A tyrosine in one of the target's helices is the landmark of this site, and every helix of the starting binder touches it. The target is an SgcJ/EcaC family oxidoreductase from Streptomyces phaeochromogenes, and the binder is a 65-residue minibinder.

Target sequence: MGSAGSALPQLKRLIQRQADAWNRGDGTAFANTYAEDAEFITFDGTHLRGRPEMARNFQIYFDHYTKGTRLVFTKVPVTLRYPTPTTAVMITNGCVANPGEPECRPDSHSVQTYVAAHRERGWELVSFQNTRVQNLLPPPRT

Starting binder: TLAQIEFALKEPEMSKQFRRAMNRGARETQLYIEASGGRATDEEIREYARMAFQQALNDFLNNPI

Structure prediction before any mutation:
Amino acid sequence: MGSAGSALPQLKRLIQRQADAWNRGDGTAFANTYAEDAEFITFDGTHLRGRPEMARNFQIYFDHYTKGTRLVFTKVPVTLRYPTPTTAVMITNGCVANPGEPECRPDSHSVQTYVAAHRERGWELVSFQNTRVQNLLPPPRT
Amino acid sequence: TLAQIEFALKEPEMSKQFRRAMNRGARETQLYIEASGGRATDEEIREYARMAFQQALNDFLNNPI
Repeated sequence: MGSAGSALPQLKRLIQRQADAWNRGDGTAFANTYAEDAEFITFDGTHLRGRPEMARNFQIYFDHYTKGTRLVFTKVPVTLRYPTPTTAVMITNGCVANPGEPECRPDSHSVQTYVAAHRERGWELVSFQNTRVQNLLPPPRT
Repeated sequence: TLAQIEFALKEPEMSKQFRRAMNRGARETQLYIEASGGRATDEEIREYARMAFQQALNDFLNNPI
């Protein structure tokens, strides 16, 4: 049973499916790793609600902006906590690599917060937020 | 790329994200000018703005997620 004691195997499978979908540019497959009622927040605060909206927007992102790149999870999990027996909060680290390159782009490192709920079919992702690791711009020279 | 910017201007949700990127560049430049206490030269402001807008734009164009 993956309920109170062990969400990690199911969560790892879900995020592997996310990486696979990103890597082949499949917005519907990426959205299907989320619950029907899930909410998704991008690094810049774009808020997508529900699987249909997520699928449409993920497909746009994959077609026009991230095509050919690879999503890499560099640490899974950073944190895994269970505020209730049926709720999990998982923090991960990730980055994005250009086609054919073994290393991630230097400015692509990010931190994810996932919230999962244990429901009738097992653990489902219900909320996501992405934060980019940012370098500060140089201060004024004068 | 220019093609990515052109697409963003036509697609409603991407247009919102593009405008956020431009606002971030502008905000960073404004904060730089304020932090300089009025001592930054026009050349310094232009150089800083170029960096700020380029970084904000690249953050969006390379990965909107």

That tyrosine is target Y65. Nearby, the binder's tail lies among target W22, F40 and Y61, its second helix passes target D44 and T46, and its second and third helices meet the target loop carrying L137 and P140. All structures and effects on binding here are computed estimates, not measurements. Substitutions are always in the binder, and each variant is built on the incumbent, the best design so far.

## Variant 1: N62E+P64T

N62E+P64T probably binds far more loosely than the starting design, which remains the incumbent. Binder N62 only grazes the target, whereas P64 rests against target Y61 and Y65. The variant has no reliable pose. Proline's rigid ring may shape the tail, but the added charge could also be responsible.

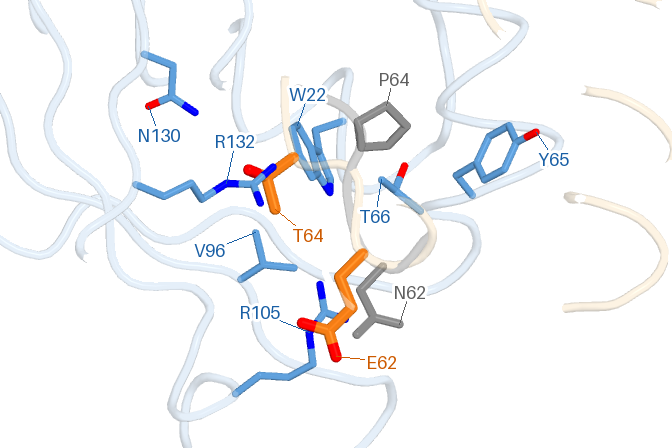
P64T and N62E laid onto the earlier pose near target W22, Y65, T66 and R132, with old side chains gray, new ones orange and target residues blue. Here and below, any dashes link polar atoms that lie close in one sampled model; the text goes by what most predictions agree on, which may be fewer bonds.

## Variant 2: I65F

Carrying I65F, the modelled complex appears more stable, and this becomes the incumbent. The binder's terminal isoleucine contacts target W22, F40 and Y61. Phenylalanine keeps these, along with the hydrogen bonds to target F43 and N130, and also reaches F30, F58 and F62. The larger ring seems to fill an aromatic pocket that isoleucine leaves partly empty.

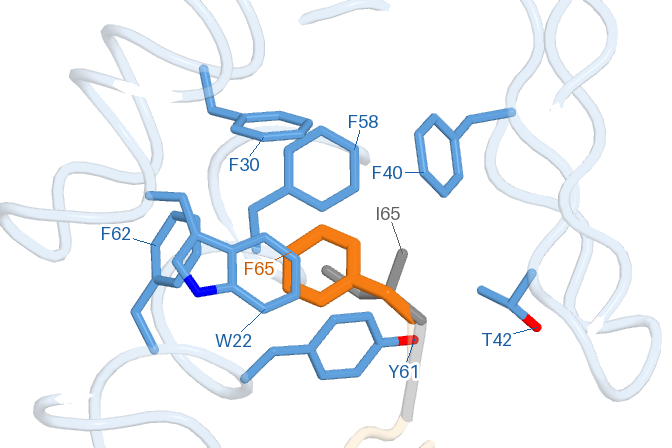
I65F among target W22, F30, F40, F58, Y61 and F62.

## Variant 3: F7V+E13V

Put simply, F7V+E13V is predicted to make the binder stick more tightly, and both substitutions carry forward. Binder V7 gives up phenylalanine's contact with target I60 but keeps H64 and Y65. Binder position 13 shifts from target T46 to L48 and N57, where valine plausibly suits the leucine better than a charged glutamate would. Backbone hydrogen bonds also appear from binder A8 to target Y65 and binder N62 to target R105. Neither substitution can take sole credit.

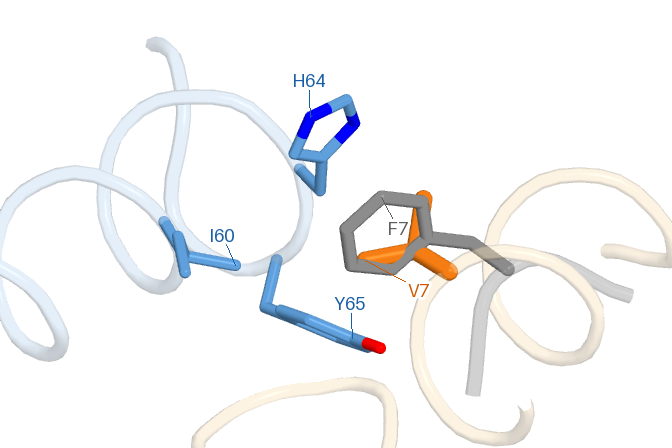
F7V beside target I60, H64 and Y65.

## Variant 4: Q4Y+Y48V

The prediction places Q4Y+Y48V far below the incumbent. Binder Y4 still meets target Y65 but lacks glutamine's hydrogen bond to the H64 backbone. Binder V48 no longer reaches target L137, and binder A35 and Q55 lose their hold on the same loop. Shrinking the tyrosine may loosen this whole flank, though the pair is not separated.

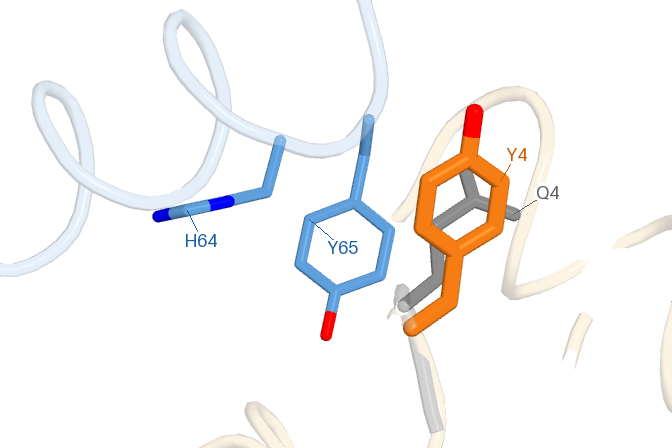
Q4Y beside target H64 and Y65.

## Variant 5: Q4N+N63K

With Q4N+N63K, predicted binding comes out much weaker. In the incumbent, binder Q4 hydrogen-bonds to target H64 and Y65, and binder N63 lies against target W22 and R132. No dependable pose emerges for the variant. Lysine beside a target arginine could be repelled, but the shorter side chain at position 4 may contribute.

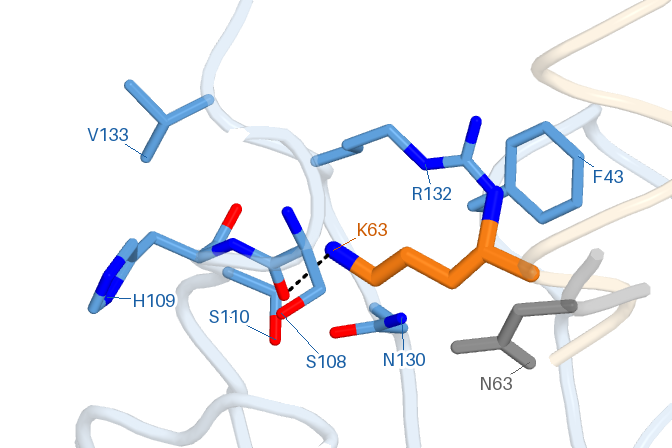
N63K near target F43, N130 and R132.

## Variant 6: F60W

F60W seems to hurt predicted binding badly. Tryptophan keeps phenylalanine's contact with target Y65 and adds F43. However, binder D59 loses its own contact with target F43, and binder A8 loses its bond to target Y65. The bulkier ring may crowd its neighbours, so a new contact need not be a net gain.

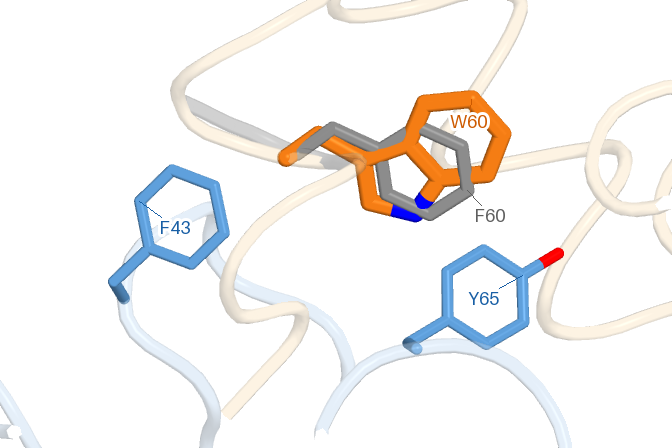
F60W with target F43 and Y65.

## Variant 7: R24L+F60W

R24L+F60W is also expected to bind far more loosely than the incumbent. Binder R24 only brushes target Q134, and leucine finds no steady partner. Binder W60 now touches target F43 and leaves Y65. Tryptophan alone already gives a large predicted loss, so all we learn about leucine is that it does not rescue it.

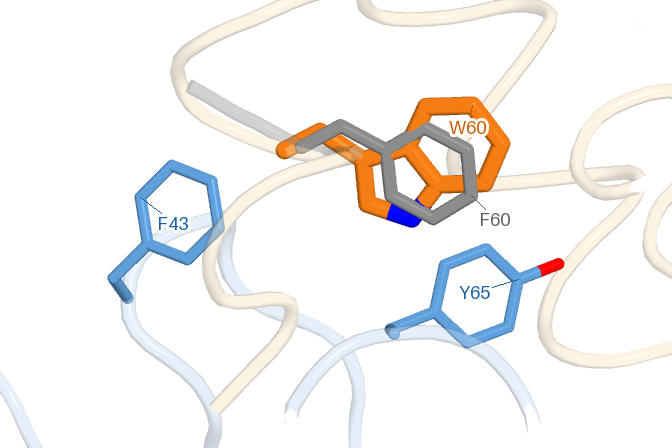
F60W in the double variant, with target F43 and Y65.

## Variant 8: R20M+A52N

Carrying R20M+A52N, the computed complex appears much less stable. Binder R20 forms a salt bridge with target D44 and a hydrogen bond with T46; uncharged methionine merely leans on D44. Binder position 52 skims target L137 before and after, while binder Q55 loses its packing there. The missing polar bonds are a likely cause, though A52N is not cleared.

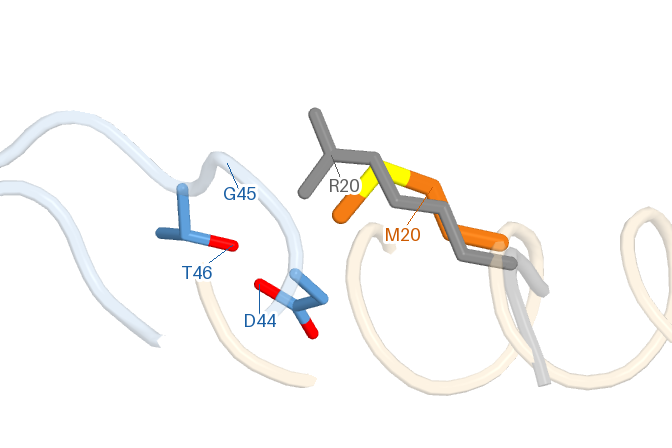
R20M beside target D44, G45 and T46.

## Variant 9: Q4A+Q55M

Q4A+Q55M is predicted to stick about as tightly as the incumbent, which stays. Binder A4 loses the hydrogen bond to target H64 but keeps its backbone bond and packing with Y65. Binder M55 loses the bond to target N135 but still covers L137. Both lost bonds look dispensable, which turns suspicion toward Y48V and N63K in the earlier pairs, without proving either responsible.

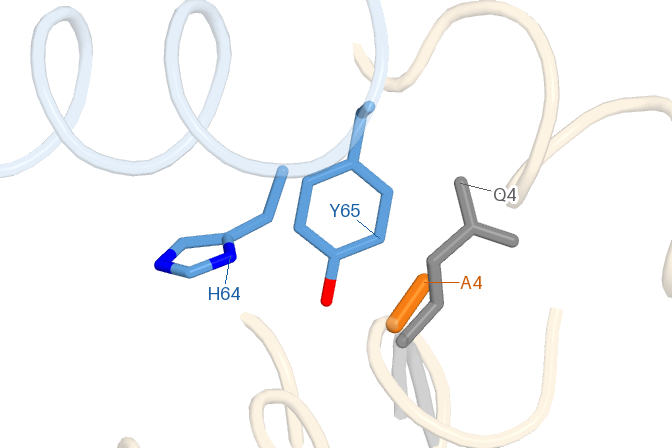
Q4A beside target H64 and Y65.

## Variant 10: Q17F

The prediction puts Q17F far below the incumbent. Binder Q17 hydrogen-bonds to target D44 and Y61 while lying against T46. Phenylalanine can make neither bond, and the variant finds no convincing pose. A large nonpolar ring presumably fits poorly in this polar spot.

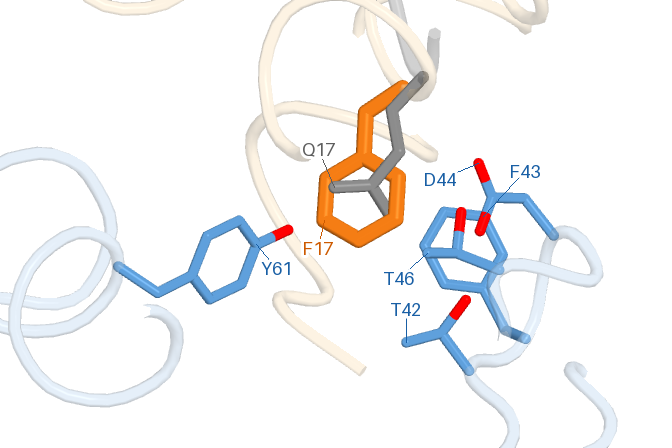
Q17F near target D44, T46 and Y61.

## Variant 11: M51E+N62S

With M51E+N62S, modelled binding comes out weaker. Binder position 51 still touches target L137, and position 62 keeps its backbone bond to target R105, but binder Q55 slips off L137. A carboxylate is probably a poorer neighbour for leucine than methionine is, although serine's share is unknown.

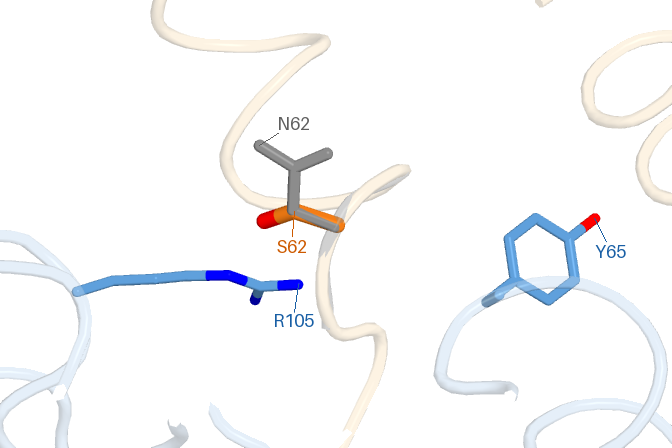
N62S near target Y65 and R105.

## Variant 12: Q17R

Q17R seems to cost a great deal of predicted binding. Arginine forms a salt bridge with target D44 but drops glutamine's hydrogen bond to Y61. Binder M14 also loses target I60, and binder A8 its bond to target Y65. Another new salt bridge, from binder D59 to target R132, does not compensate. Together with Q17F, this suggests that glutamine's size and its ability to link target D44 and Y61 both matter.

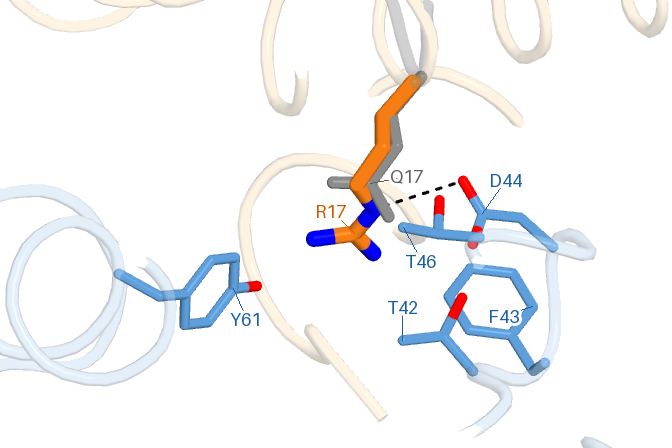
Q17R near target D44, T46 and Y61.

## Variant 13: V13L+R20Y

V13L+R20Y is expected to bind far more loosely, and no trustworthy pose results. Leucine adds bulk where binder V13 meets target L48 and N57, while tyrosine cannot replace binder R20's salt bridge to target D44. Both replacements of that arginine accompany large predicted losses, which hints that its charge matters, though neither is tested alone.

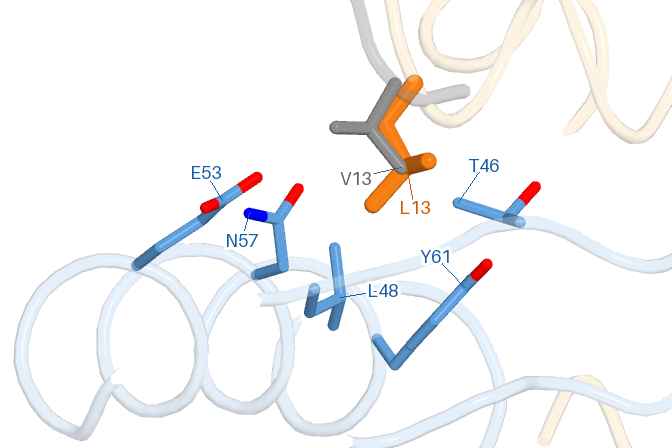
V13L near target L48, E53 and N57.

## Variant 14: E11D+P64L

Carrying E11D+P64L, the modelled complex appears far less stable and has no settled pose. Binder E11 pairs with target R56 and lies against I60, a reach that the shorter aspartate may lack. Leucine removes the proline ring from target Y61 and Y65. As with threonine, the tail may lose its shape, but again a second substitution clouds the inference.

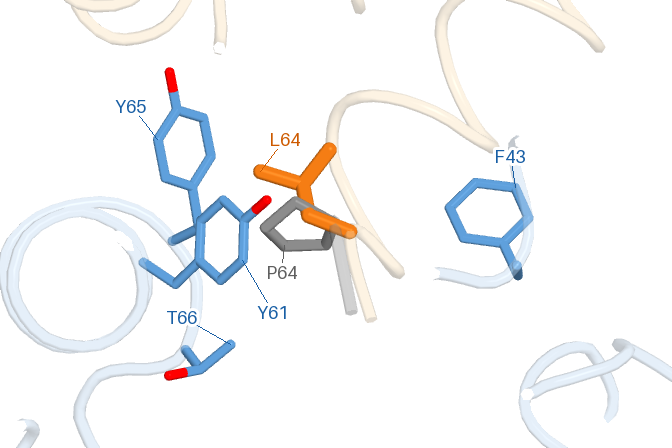
P64L near target F43, Y61, Y65 and T66.

## Variant 15: S15K+F18L

S15K+F18L is predicted to make the binder stick more tightly, and it becomes the incumbent. Neither position, both in the binder's second helix, steadily touches the target before or after, so the contacts do not explain the gain. Lysine and leucine both favor helices, making an effect on the binder's own fold one possibility.

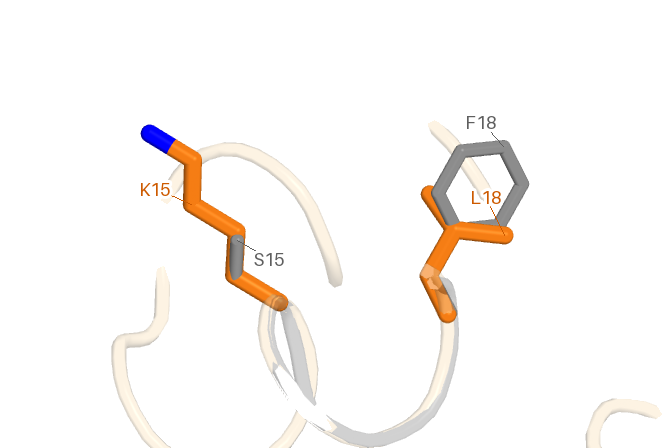
S15K and F18L, with no target residue close enough to be drawn.

## Variant 16: V7S+F65I

The prediction sets V7S+F65I far below the incumbent. Binder S7 keeps target H64 but loses valine's contact with Y65. Binder I65 retains its backbone bonds but withdraws from target F30, F58 and F62. This undoes the pocket filling of I65F and probably accounts for some of the loss; serine may add to it.

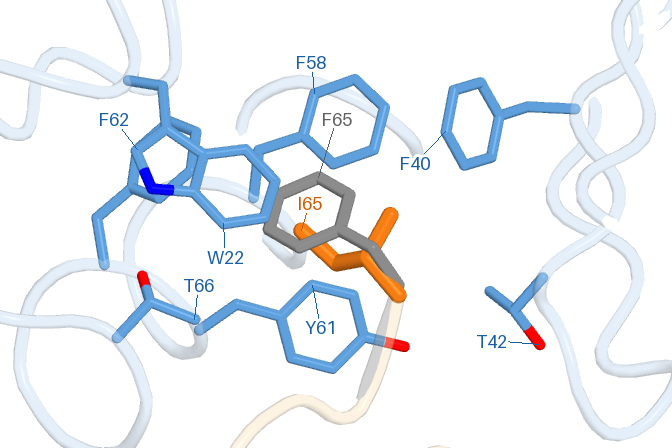
F65I among target W22, F40, F58, Y61 and F62.

## Variant 17: Y32R+R39K

With Y32R+R39K, computed binding is about equal to that of the incumbent, which is retained. Binder R32 keeps tyrosine's contact with target P140, adds L137 and hydrogen-bonds to the P138 backbone. Meanwhile, binder Y48 moves from target L137 to P140, and binder Q55 loses its bond to target N135. Binder K39 gives up only a faint touch on target T142. The gains and losses may simply cancel.

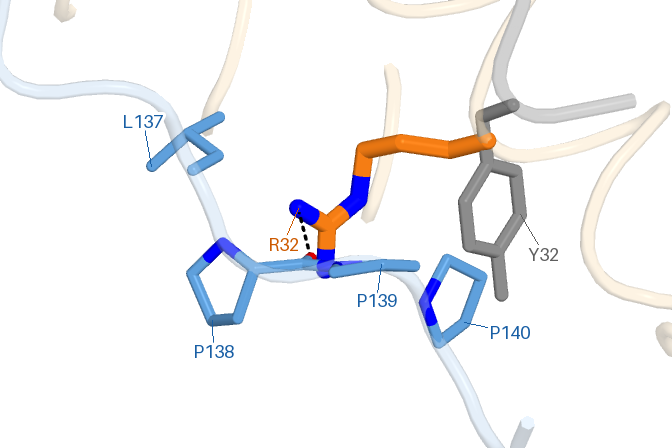
Y32R along target L137, P138, P139 and P140.

## Variant 18: R39K+M51R

R39K+M51R seems neutral for predicted binding and is not adopted. Binder K39 again has no steady contact, and position 51 only grazes target L137 as either methionine or arginine. This edge of the interface apparently accepts a long, positively charged side chain.

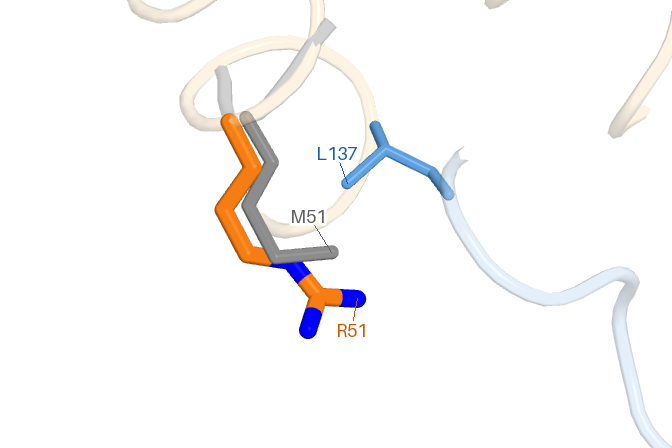
M51R near target L137.

## The final design

The best design overall is variant 15, which carries F7V+E13V+S15K+F18L+I65F. It is predicted to bind far better than the start, with a confidently modelled interface.

Final binder: TLAQIEVALKEPVMKKQLRRAMNRGARETQLYIEASGGRATDEEIREYARMAFQQALNDFLNNPF

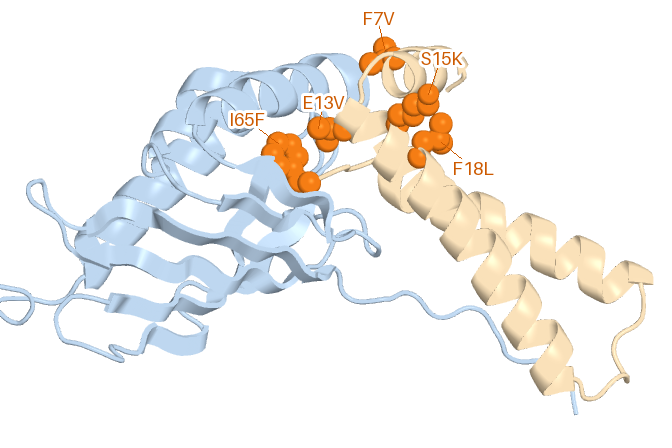
The whole final complex, with the target pale blue, the binder pale orange and side chains that differ from the start as orange spheres.

## What this target wants

The predictions most clearly favor phenylalanine at binder position 65, filling the pocket of target W22, F30, F40, F58, Y61 and F62 while its backbone bonds to F43 and N130. Around target Y65, they favor phenylalanine over tryptophan at binder position 60. At binder position 17, they favor glutamine linking target D44 and Y61 over either phenylalanine or arginine.

The evidence from paired substitutions is less certain. It supports valines at binder positions 7 and 13, arginine at 20 facing target D44, asparagine at 63 and proline at 64, with K15 and L18 away from the interface. It also favors keeping target L137 covered by binder residues such as Y48 and Q55. Binder positions 4, 32, 39, 51 and 55 tolerate some change.

The predictions warn against extra bulk at binder positions 17 and 60 and, more tentatively, against removing the charge at 20 or disturbing the tail just before the terminal phenylalanine.